The target is a DUF3144 domain-containing protein from Kistimonas scapharcae. Its site is a mostly helical surface of aromatic, polar and charged side chains, bordered by loops and the C-terminal tail.

Target sequence: MKPLTDEEFFAIVNHLLAITYRYADTSEIALSTLGKAILTAAAHFNAHMVASNDEPSCTEQDEAIASLTEQYHQVLRARLDFYESHPPGEQRQP

The starting design, an 81-residue minibinder: SNKKRAYELADLIGANFVPLLVNGPASPERVRRIAKNVVKSVEEALPKPLTKKEVDELIDWTVERLEEYTADEKAKLAAAQ

Folding the sequences together gives this model.
């Protein structure tokens, strides 16, 4: 299995964001609703990943939930901290 | 407009790379490569493609924003220590 570079990893993230923003712009769905949909899809995908291991024990499931939840928490906190310093919509117009 | 949205998206999407530039190499060549990747993602989000001139302008703008954010974040880390 080939390891991803950080650049390759964030390119995947940015591709998913591009899809999300295009959907938001064309569907007029509230951003909060779209946020819930993305969170739900991530949980379904990660549950499939965990369930694909050979018969995960209840302890293994609990550990996966805790790990994934903490990862999400740290990423969200870091991004909110960034936006606190760099509020969206304060960019210069060209 | 399609162009205004492109700049908004470049700002939003580009921010994901700031931690890489703060915690790793930030050479002009790497920053520009990252900016090109950001603009590629912006084009995926837009309903219509940008012209070559618009792409080049957005890349240059994105480079400046990445450098500005990176410098600001590095300054905040230095002040916190």
């Amino acid at each position: 299995m080939k390891p991803l570079t950080d650049e390759e990893f964030f390119a995947i993230v940015n591709h998913l964001l591009a899809i999300t923003y295009r959907y938001a712009d064309t569907s007029e769905i509230a951003l909060s609703t779209l946020g819930k949909a993305i969170l739900t899809a991530a949980a379904h995908f990660n549950a499939h990943m965990v369930a694909s291991n050979d018969e995960p024990s209840c302890t293994e499931q609990d550990e996966a939930i805790a790990s994934l939840t903490e990862q999400y928490h740290q990423v969200l906190r870091a991004r909110l901290d960034f936006y606190e310093s760099h509020p969206p919509g304060e960019q210069r117009q060209p | 407009s399609n162009k205004k949205r492109a700049y908004e998206l470049a700002d939003l999407i580009g921010a994901n790379f700031v931690p890489l530039l703060v915690n790793g190499p930030a050479s002009p060549e790497r920053v520009r490569r990252i900016a090109k990747n950001v603009v590629k993602s912006v084009e995926e989000a837009l309903p219509k493609p940008l012209t070559k001139k618009e792409v080049d302008e957005l890349i240059d703008w994105t480079v400046e924003r990445l450098e500005e954010y990176t410098a600001d974040e590095k300054a905040k880390l230095a002040a916190a220590q």

Every structure and binding effect described here is computed rather than measured. Mutated residues are always the binder's, and the partners they touch are the target's.

The first mutant is R5H+W61K+K76Q. Loop residue Arg5 forms a salt bridge with target Asp25, while in helix 3 Trp61 rests on Gln91 and Lys76 hydrogen-bonds to Ser85. Predicted binding is greatly diminished. No reliable bound structure emerges, so the loss cannot be traced to one contact.

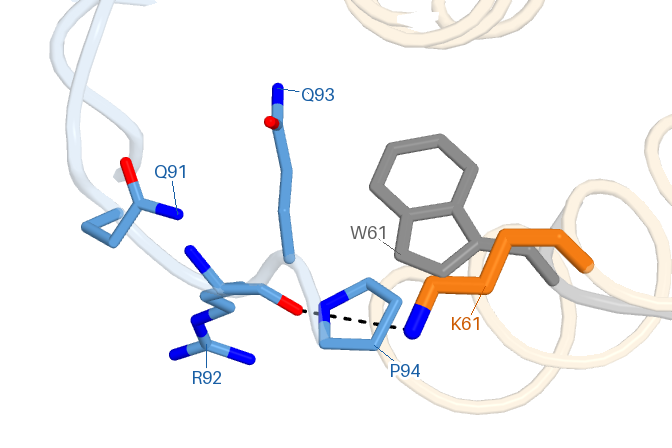
W61K beside target Gln91, Arg92 and Pro94, with the old side chain gray, the new one orange and target residues blue. Only one of the repeated predictions is pictured each time, with dashes for its possible hydrogen bonds; only those that persist from model to model count as bonds in the text.

D11L+S41L replaces Asp11 in helix 1, which touches target Gln91, and Ser41 in helix 2, which touches Asn14. Swapping in the leucines is predicted to leave a weaker binder. Its placement is uncertain, but greasy side chains may suit these polar partners poorly.

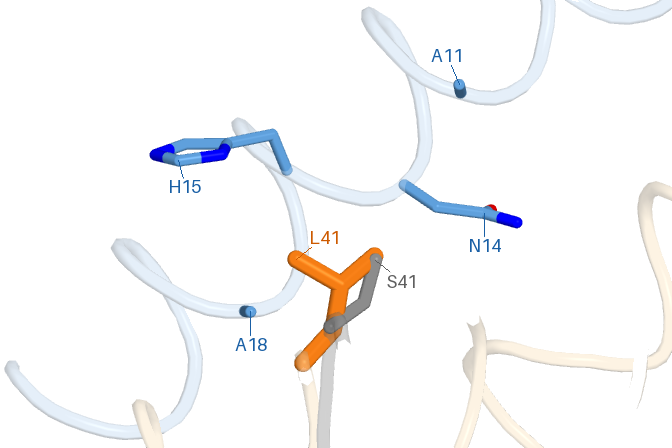
S41L with target Asn14, His15 and Ala18.

R5Y+Y69M changes Arg5, paired with target Asp25, and Tyr69 in helix 3, which lies against Phe82 and His86. Modelled binding afterwards is far weaker. The complex is too uncertain to interpret, though losing the ring at position 69 could contribute.

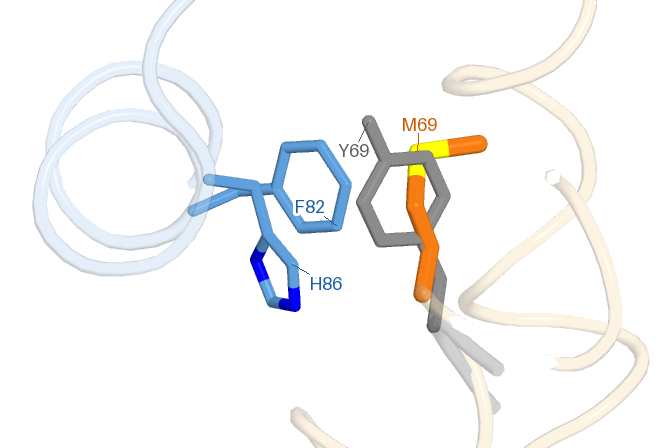
Y69M with target Phe82 and His86.

R5T+E43R+P47V alters Arg5, the partner of target Asp25, along with Glu43 in helix 2, which has no steady contact, and loop residue Pro47, which grazes Arg22. Predicted binding moves sharply downward. Without a dependable bound structure, the cause stays open.

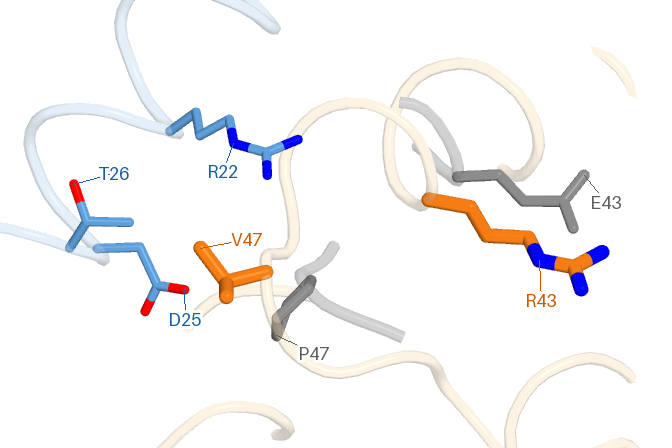
P47V and E43R with target Arg22, Asp25 and Thr26.

N16Y+R33K replaces Asn16 in helix 1, hydrogen-bonded to target Asn14 and Arg79, and Arg33 in helix 2, salt-bridged to Glu7. The effect is to reduce computed binding greatly. The binder cannot be placed with confidence; tyrosine may be unable to reproduce asparagine's compact link between two target helices.

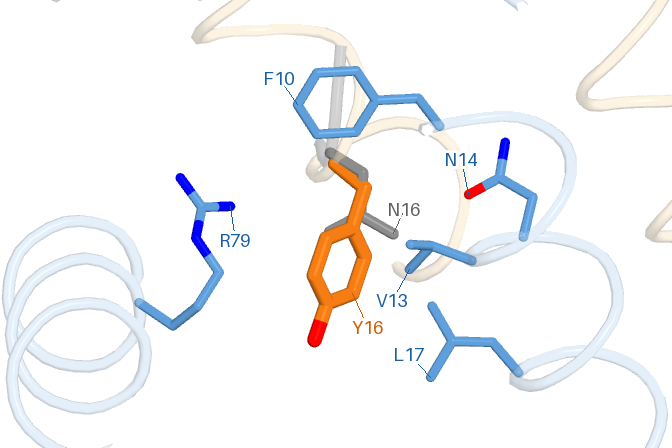
N16Y with target Phe10, Asn14 and Arg79.

Here R5H+L12R is examined. Arg5 pairs with target Asp25, and Leu12 in helix 1 sits against Tyr21 and Tyr83. Predicted binding is diminished. No trustworthy complex results, but a charge plausibly fits badly where leucine met two aromatic rings.

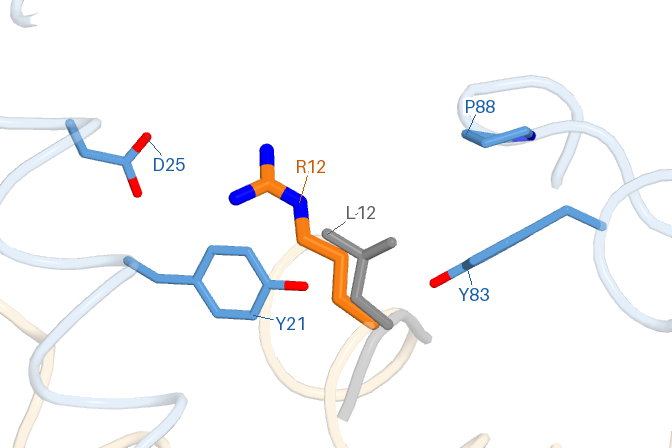
L12R with target Tyr21, Asp25 and Tyr83.

I13M+L46V changes Ile13 in helix 1, which contacts target Asn14 and Tyr21, and loop residue Leu46, which brushes Arg22. The swap is predicted to give a stronger binder, and this becomes the best design so far. Met13 lies across Asn14, Leu17 and Ala18, with a backbone hydrogen bond to Asn14, while Val46 stays marginal. Flexible, unbranched methionine may follow the target helix better, offsetting packing lost by binder Val18, Ser41 and Glu73, though neither mutation is tested alone.

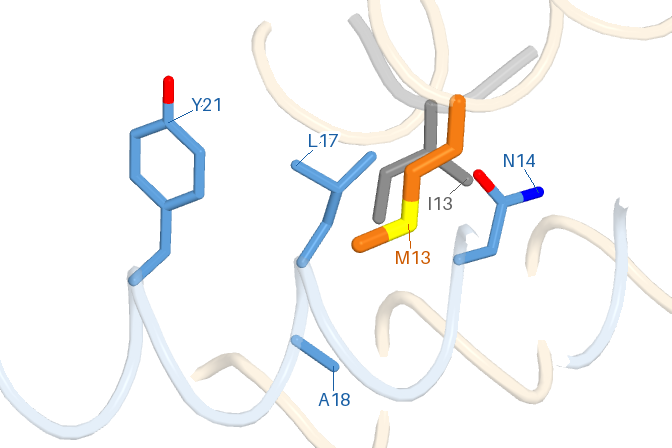
I13M with target Asn14, Leu17, Ala18 and Tyr21.

On this new background, K4R+Y69T alters loop residue Lys4, which grazes target Gln93, and Tyr69, which meets Phe82 and His86 and here hydrogen-bonds to Gln91. Modelled binding afterwards is weaker. Arg4 finds no steady partner, and Thr69 keeps both ring contacts without the hydrogen bond, probably being too short to reach Gln91.

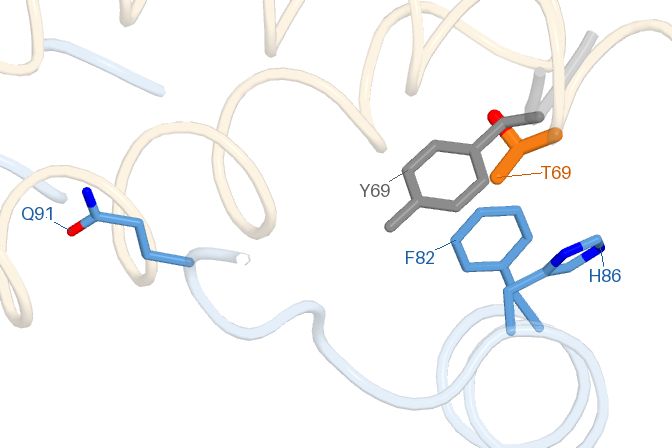
Y69T with target Phe82, His86 and Gln91.

A15L+R33Q+A45S replaces Ala15 in helix 1, against target Phe82, Arg33, paired with Glu7, and Ala45 in helix 2, against Ala18. The predicted direction for binding is downward. Leu15 adds Arg79 and Tyr83, and Ser45 hydrogen-bonds to the Ala18 backbone. However, Gln33 loses the salt bridge and binder Leu20 and Trp61 each lose a contact, which may outweigh those gains.

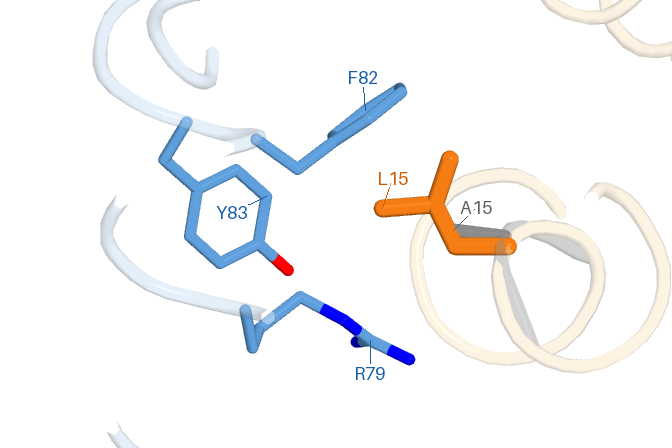
A15L with target Arg79, Phe82 and Tyr83.

L12Q+N16W changes Leu12, which leans on target Tyr21 and makes a backbone hydrogen bond to Arg79, and Asn16, which touches Phe10 and bonds to Asn14 and Arg79. The mutant reduces computed binding. Gln12 trades packing for a hydrogen bond to Tyr21, and Trp16 spreads onto Val13, Leu17 and Val75. Both hydrogen bonds to Arg79 disappear, a likely cost.

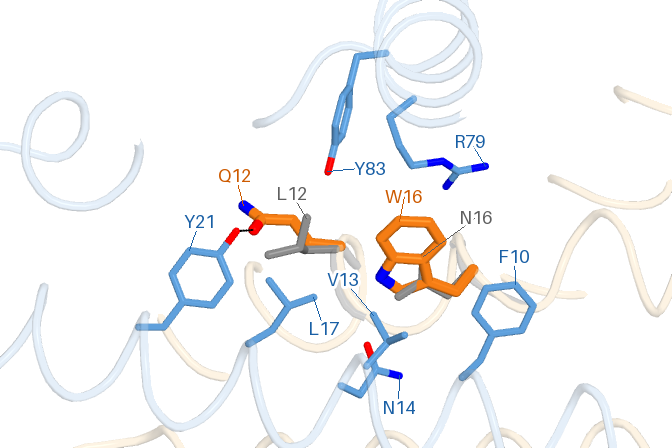
N16W and L12Q with target Phe10, Asn14, Tyr21 and Arg79.

Here I34M+E43R+P47V is examined. Ile34 in helix 2 only skims target Glu7, Glu43 has no steady partner, and Pro47 brushes Arg22 and Asp25. Predicted binding is enhanced, and all three mutations are carried forward. Met34 settles against Glu7, while Arg43 stays free and Val47 peripheral. Elsewhere, binder Asp11 and Tyr69 gain packing against Gln91, and Ser41 against Asn14, although Arg30 loses its salt bridge to Glu7 and Glu44 its bond to Arg22. A closer overall fit may be responsible.

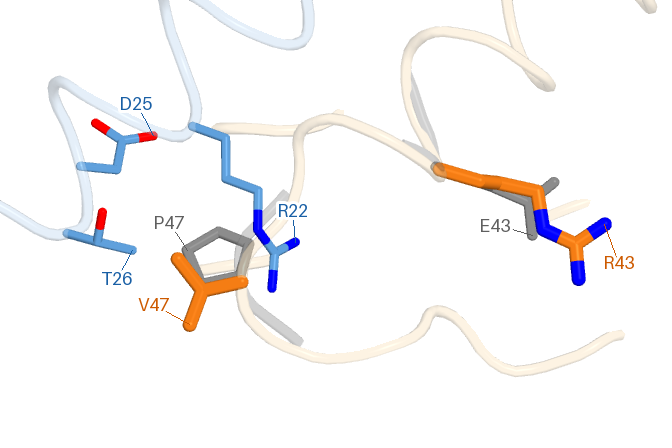
P47V and E43R with target Arg22, Asp25 and Thr26.

R5T+D72S replaces Arg5, still paired with target Asp25, and Asp72 in helix 3, which rests on His86. Swapping these in is expected to make a stronger binder, now the best design so far. Both new residues make only glancing contact, but binder Asn2 now hydrogen-bonds to the Ile29 backbone, Lys3 meets Asp25 and Lys4 meets Tyr21. A smaller residue 5 may let the binder's N-terminus lie along the target.

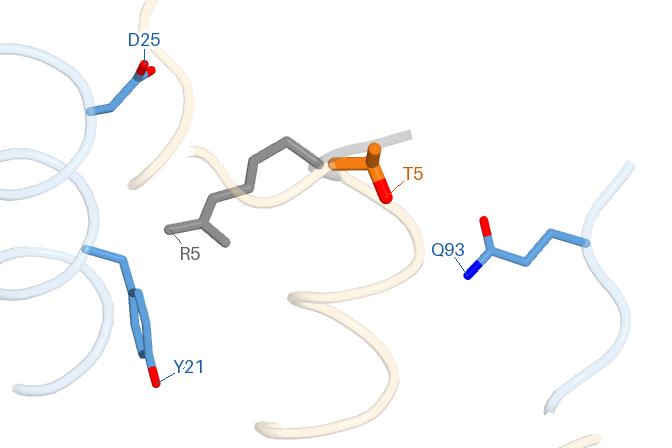
R5T with target Tyr21, Asp25 and Gln93.

R33F+V47I+R65L alters Arg33, bridged to target Glu7, Val47, loosely beside Arg22, Asp25 and Thr26, and Arg65 in helix 3, against Gln91. Modelled binding afterwards is weaker. Ile47 sits more firmly on Arg22 and Thr26 and Leu65 shifts to Arg92, but Phe33 has no steady partner and binder Trp61 loses its hydrogen bond to the Arg92 backbone. The added packing seems not to repay the polar losses.

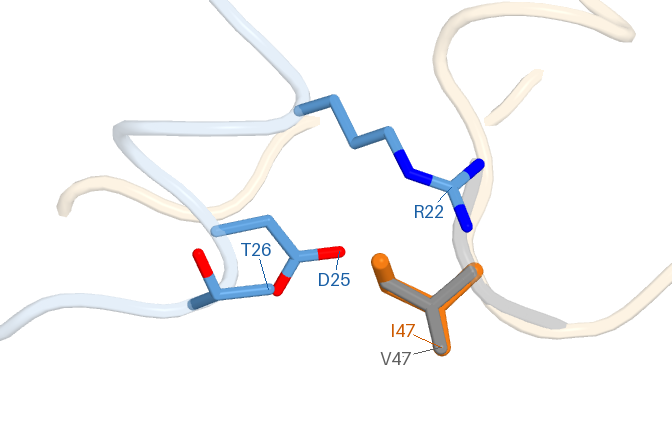
V47I with target Arg22, Asp25 and Thr26.

L9F+A15F+Y69L changes Leu9 in helix 1, against target Tyr21, Ala15, against Phe82, and Tyr69, which engages Phe82, His86 and Gln91. Predicted binding moves steeply downward. Phe9 keeps Tyr21 and Phe15 adds Arg79 and Tyr83, but hydrogen bonds vanish from binder positions 69 and 2. Those losses, or crowding at position 15, could be responsible.

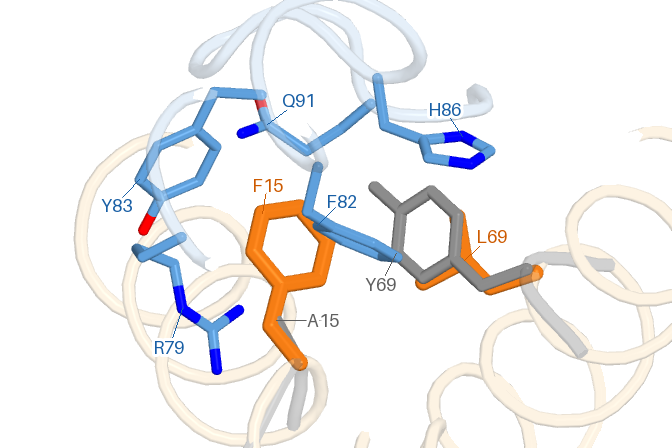
A15F and Y69L with target Arg79, Phe82, His86 and Gln91.

A45S+E64R+Y69F replaces Ala45, on target Ala18, Glu64 in helix 3, now without a steady contact, and Tyr69, on Phe82 and His86 and bonded to Gln91. The effect is to reduce computed binding. Ser45 and Phe69 keep their packing and Arg64 stays free, which suggests the missing tyrosine hydroxyl matters, without isolating it.

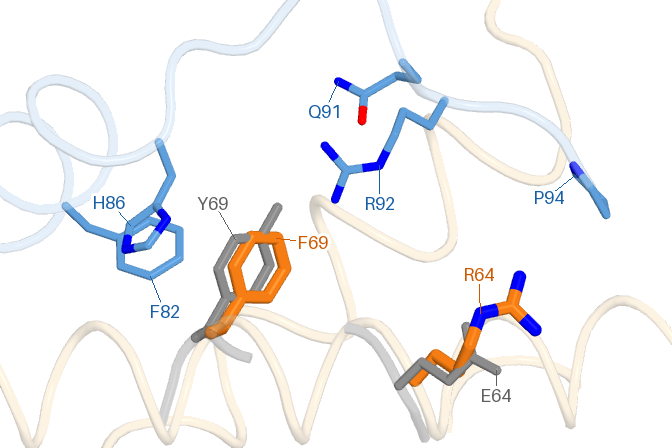
Y69F and E64R with target Phe82, His86, Gln91 and Arg92.

Here F17Y+R65Q+S72D is examined. Phe17 in helix 1 contacts target Glu7 and Phe10, Arg65 lies on Gln91, and Ser72 grazes His86. Predicted binding is essentially unaffected, and the mutations are not kept. Asp72 gains packing and a hydrogen bond with His86, while Tyr17 loses Glu7 and Gln65 loosens from Gln91, so the changes may cancel.

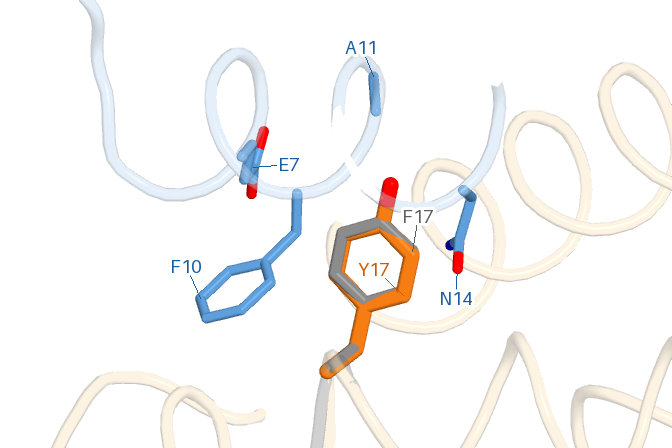
F17Y with target Glu7, Phe10 and Asn14.

M13R+V47P alters Met13, spread over target Asn14, Leu17 and Ala18, and Val47, lightly touching Arg22, Asp25 and Thr26. The swap is predicted to leave a far weaker binder. No reliable complex emerges. Since Pro47 was tolerated earlier, a charge against the nonpolar Leu17 and Ala18 patch is the likelier cause.

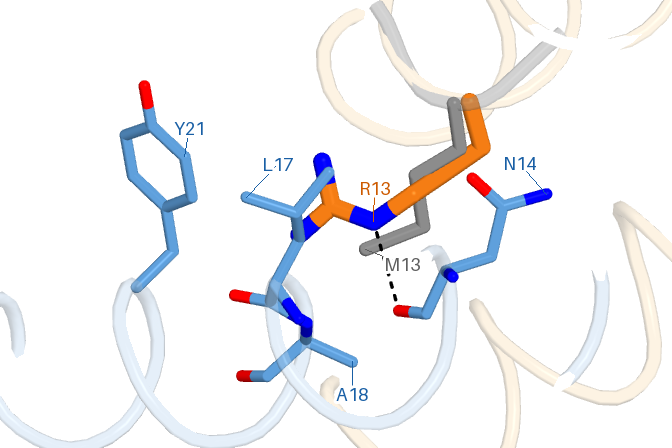
M13R with target Asn14, Leu17, Ala18 and Tyr21.

N16W+F17S+L20W changes three helix 1 residues around target Phe10. Asn16 also bonds to Asn14 and Arg79, Phe17 touches Glu7, and Leu20 touches Asp6. Modelled binding afterwards is far weaker. Both tryptophans reach more nonpolar surface and Ser17 still meets Phe10, but position 16 loses its hydrogen bonds. Extra bulk apparently cannot replace those bonds and the ring at position 17.

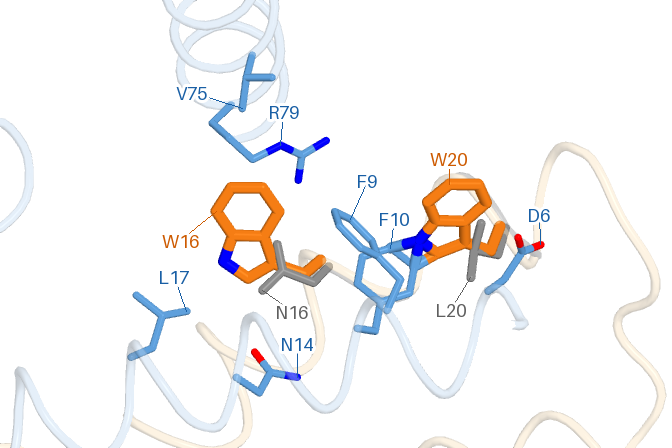
N16W and L20W with target Asp6, Phe10, Asn14 and Arg79.

The best design overall carries R5T+I13M+I34M+E43R+L46V+P47V+D72S. It has a confidently modelled interface and is predicted to bind far better than the start.

Final sequence: SNKKTAYELADLMGANFVPLLVNGPASPERVRRMAKNVVKSVREAVVKPLTKKEVDELIDWTVERLEEYTASEKAKLAAAQ

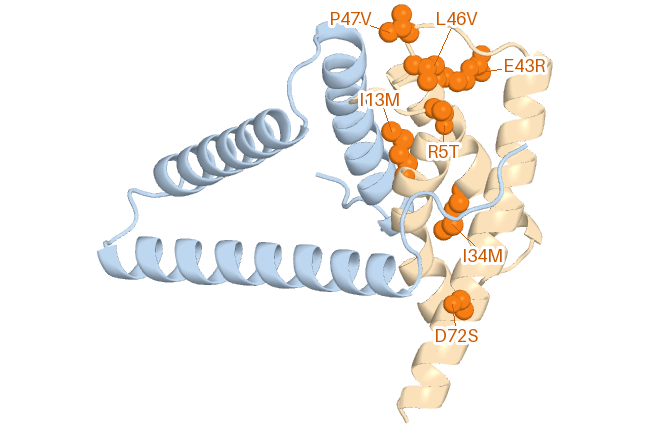
The final complex, with the target pale blue, the binder pale orange and side chains that differ from the start as orange spheres.

The predictions favor a binder whose helix 1 carries the interface with mostly nonpolar side chains: leucines at 9 and 12 on target Tyr21, methionine at 13 over Leu17 and Ala18, a small alanine at 15 on Phe82, and Phe17 and Leu20 around target Phe10. Among them, a compact asparagine at 16 links target Asn14 and Arg79. On the flanks, they favor arginine at 33 for Glu7, alanine at 45 for Ala18, and tyrosine at 69, its ring meeting Phe82 and His86 and its hydroxyl Gln91.

Mutants with a charge at 12 or 13, extra bulk at 15 or 16, or a replacement at 33 or 69 all fare worse in the predictions, though each carries other mutations too. The edges depend on context: R5T+E43R+P47V is strongly disfavored on the starting design, yet all three mutations belong to the final one.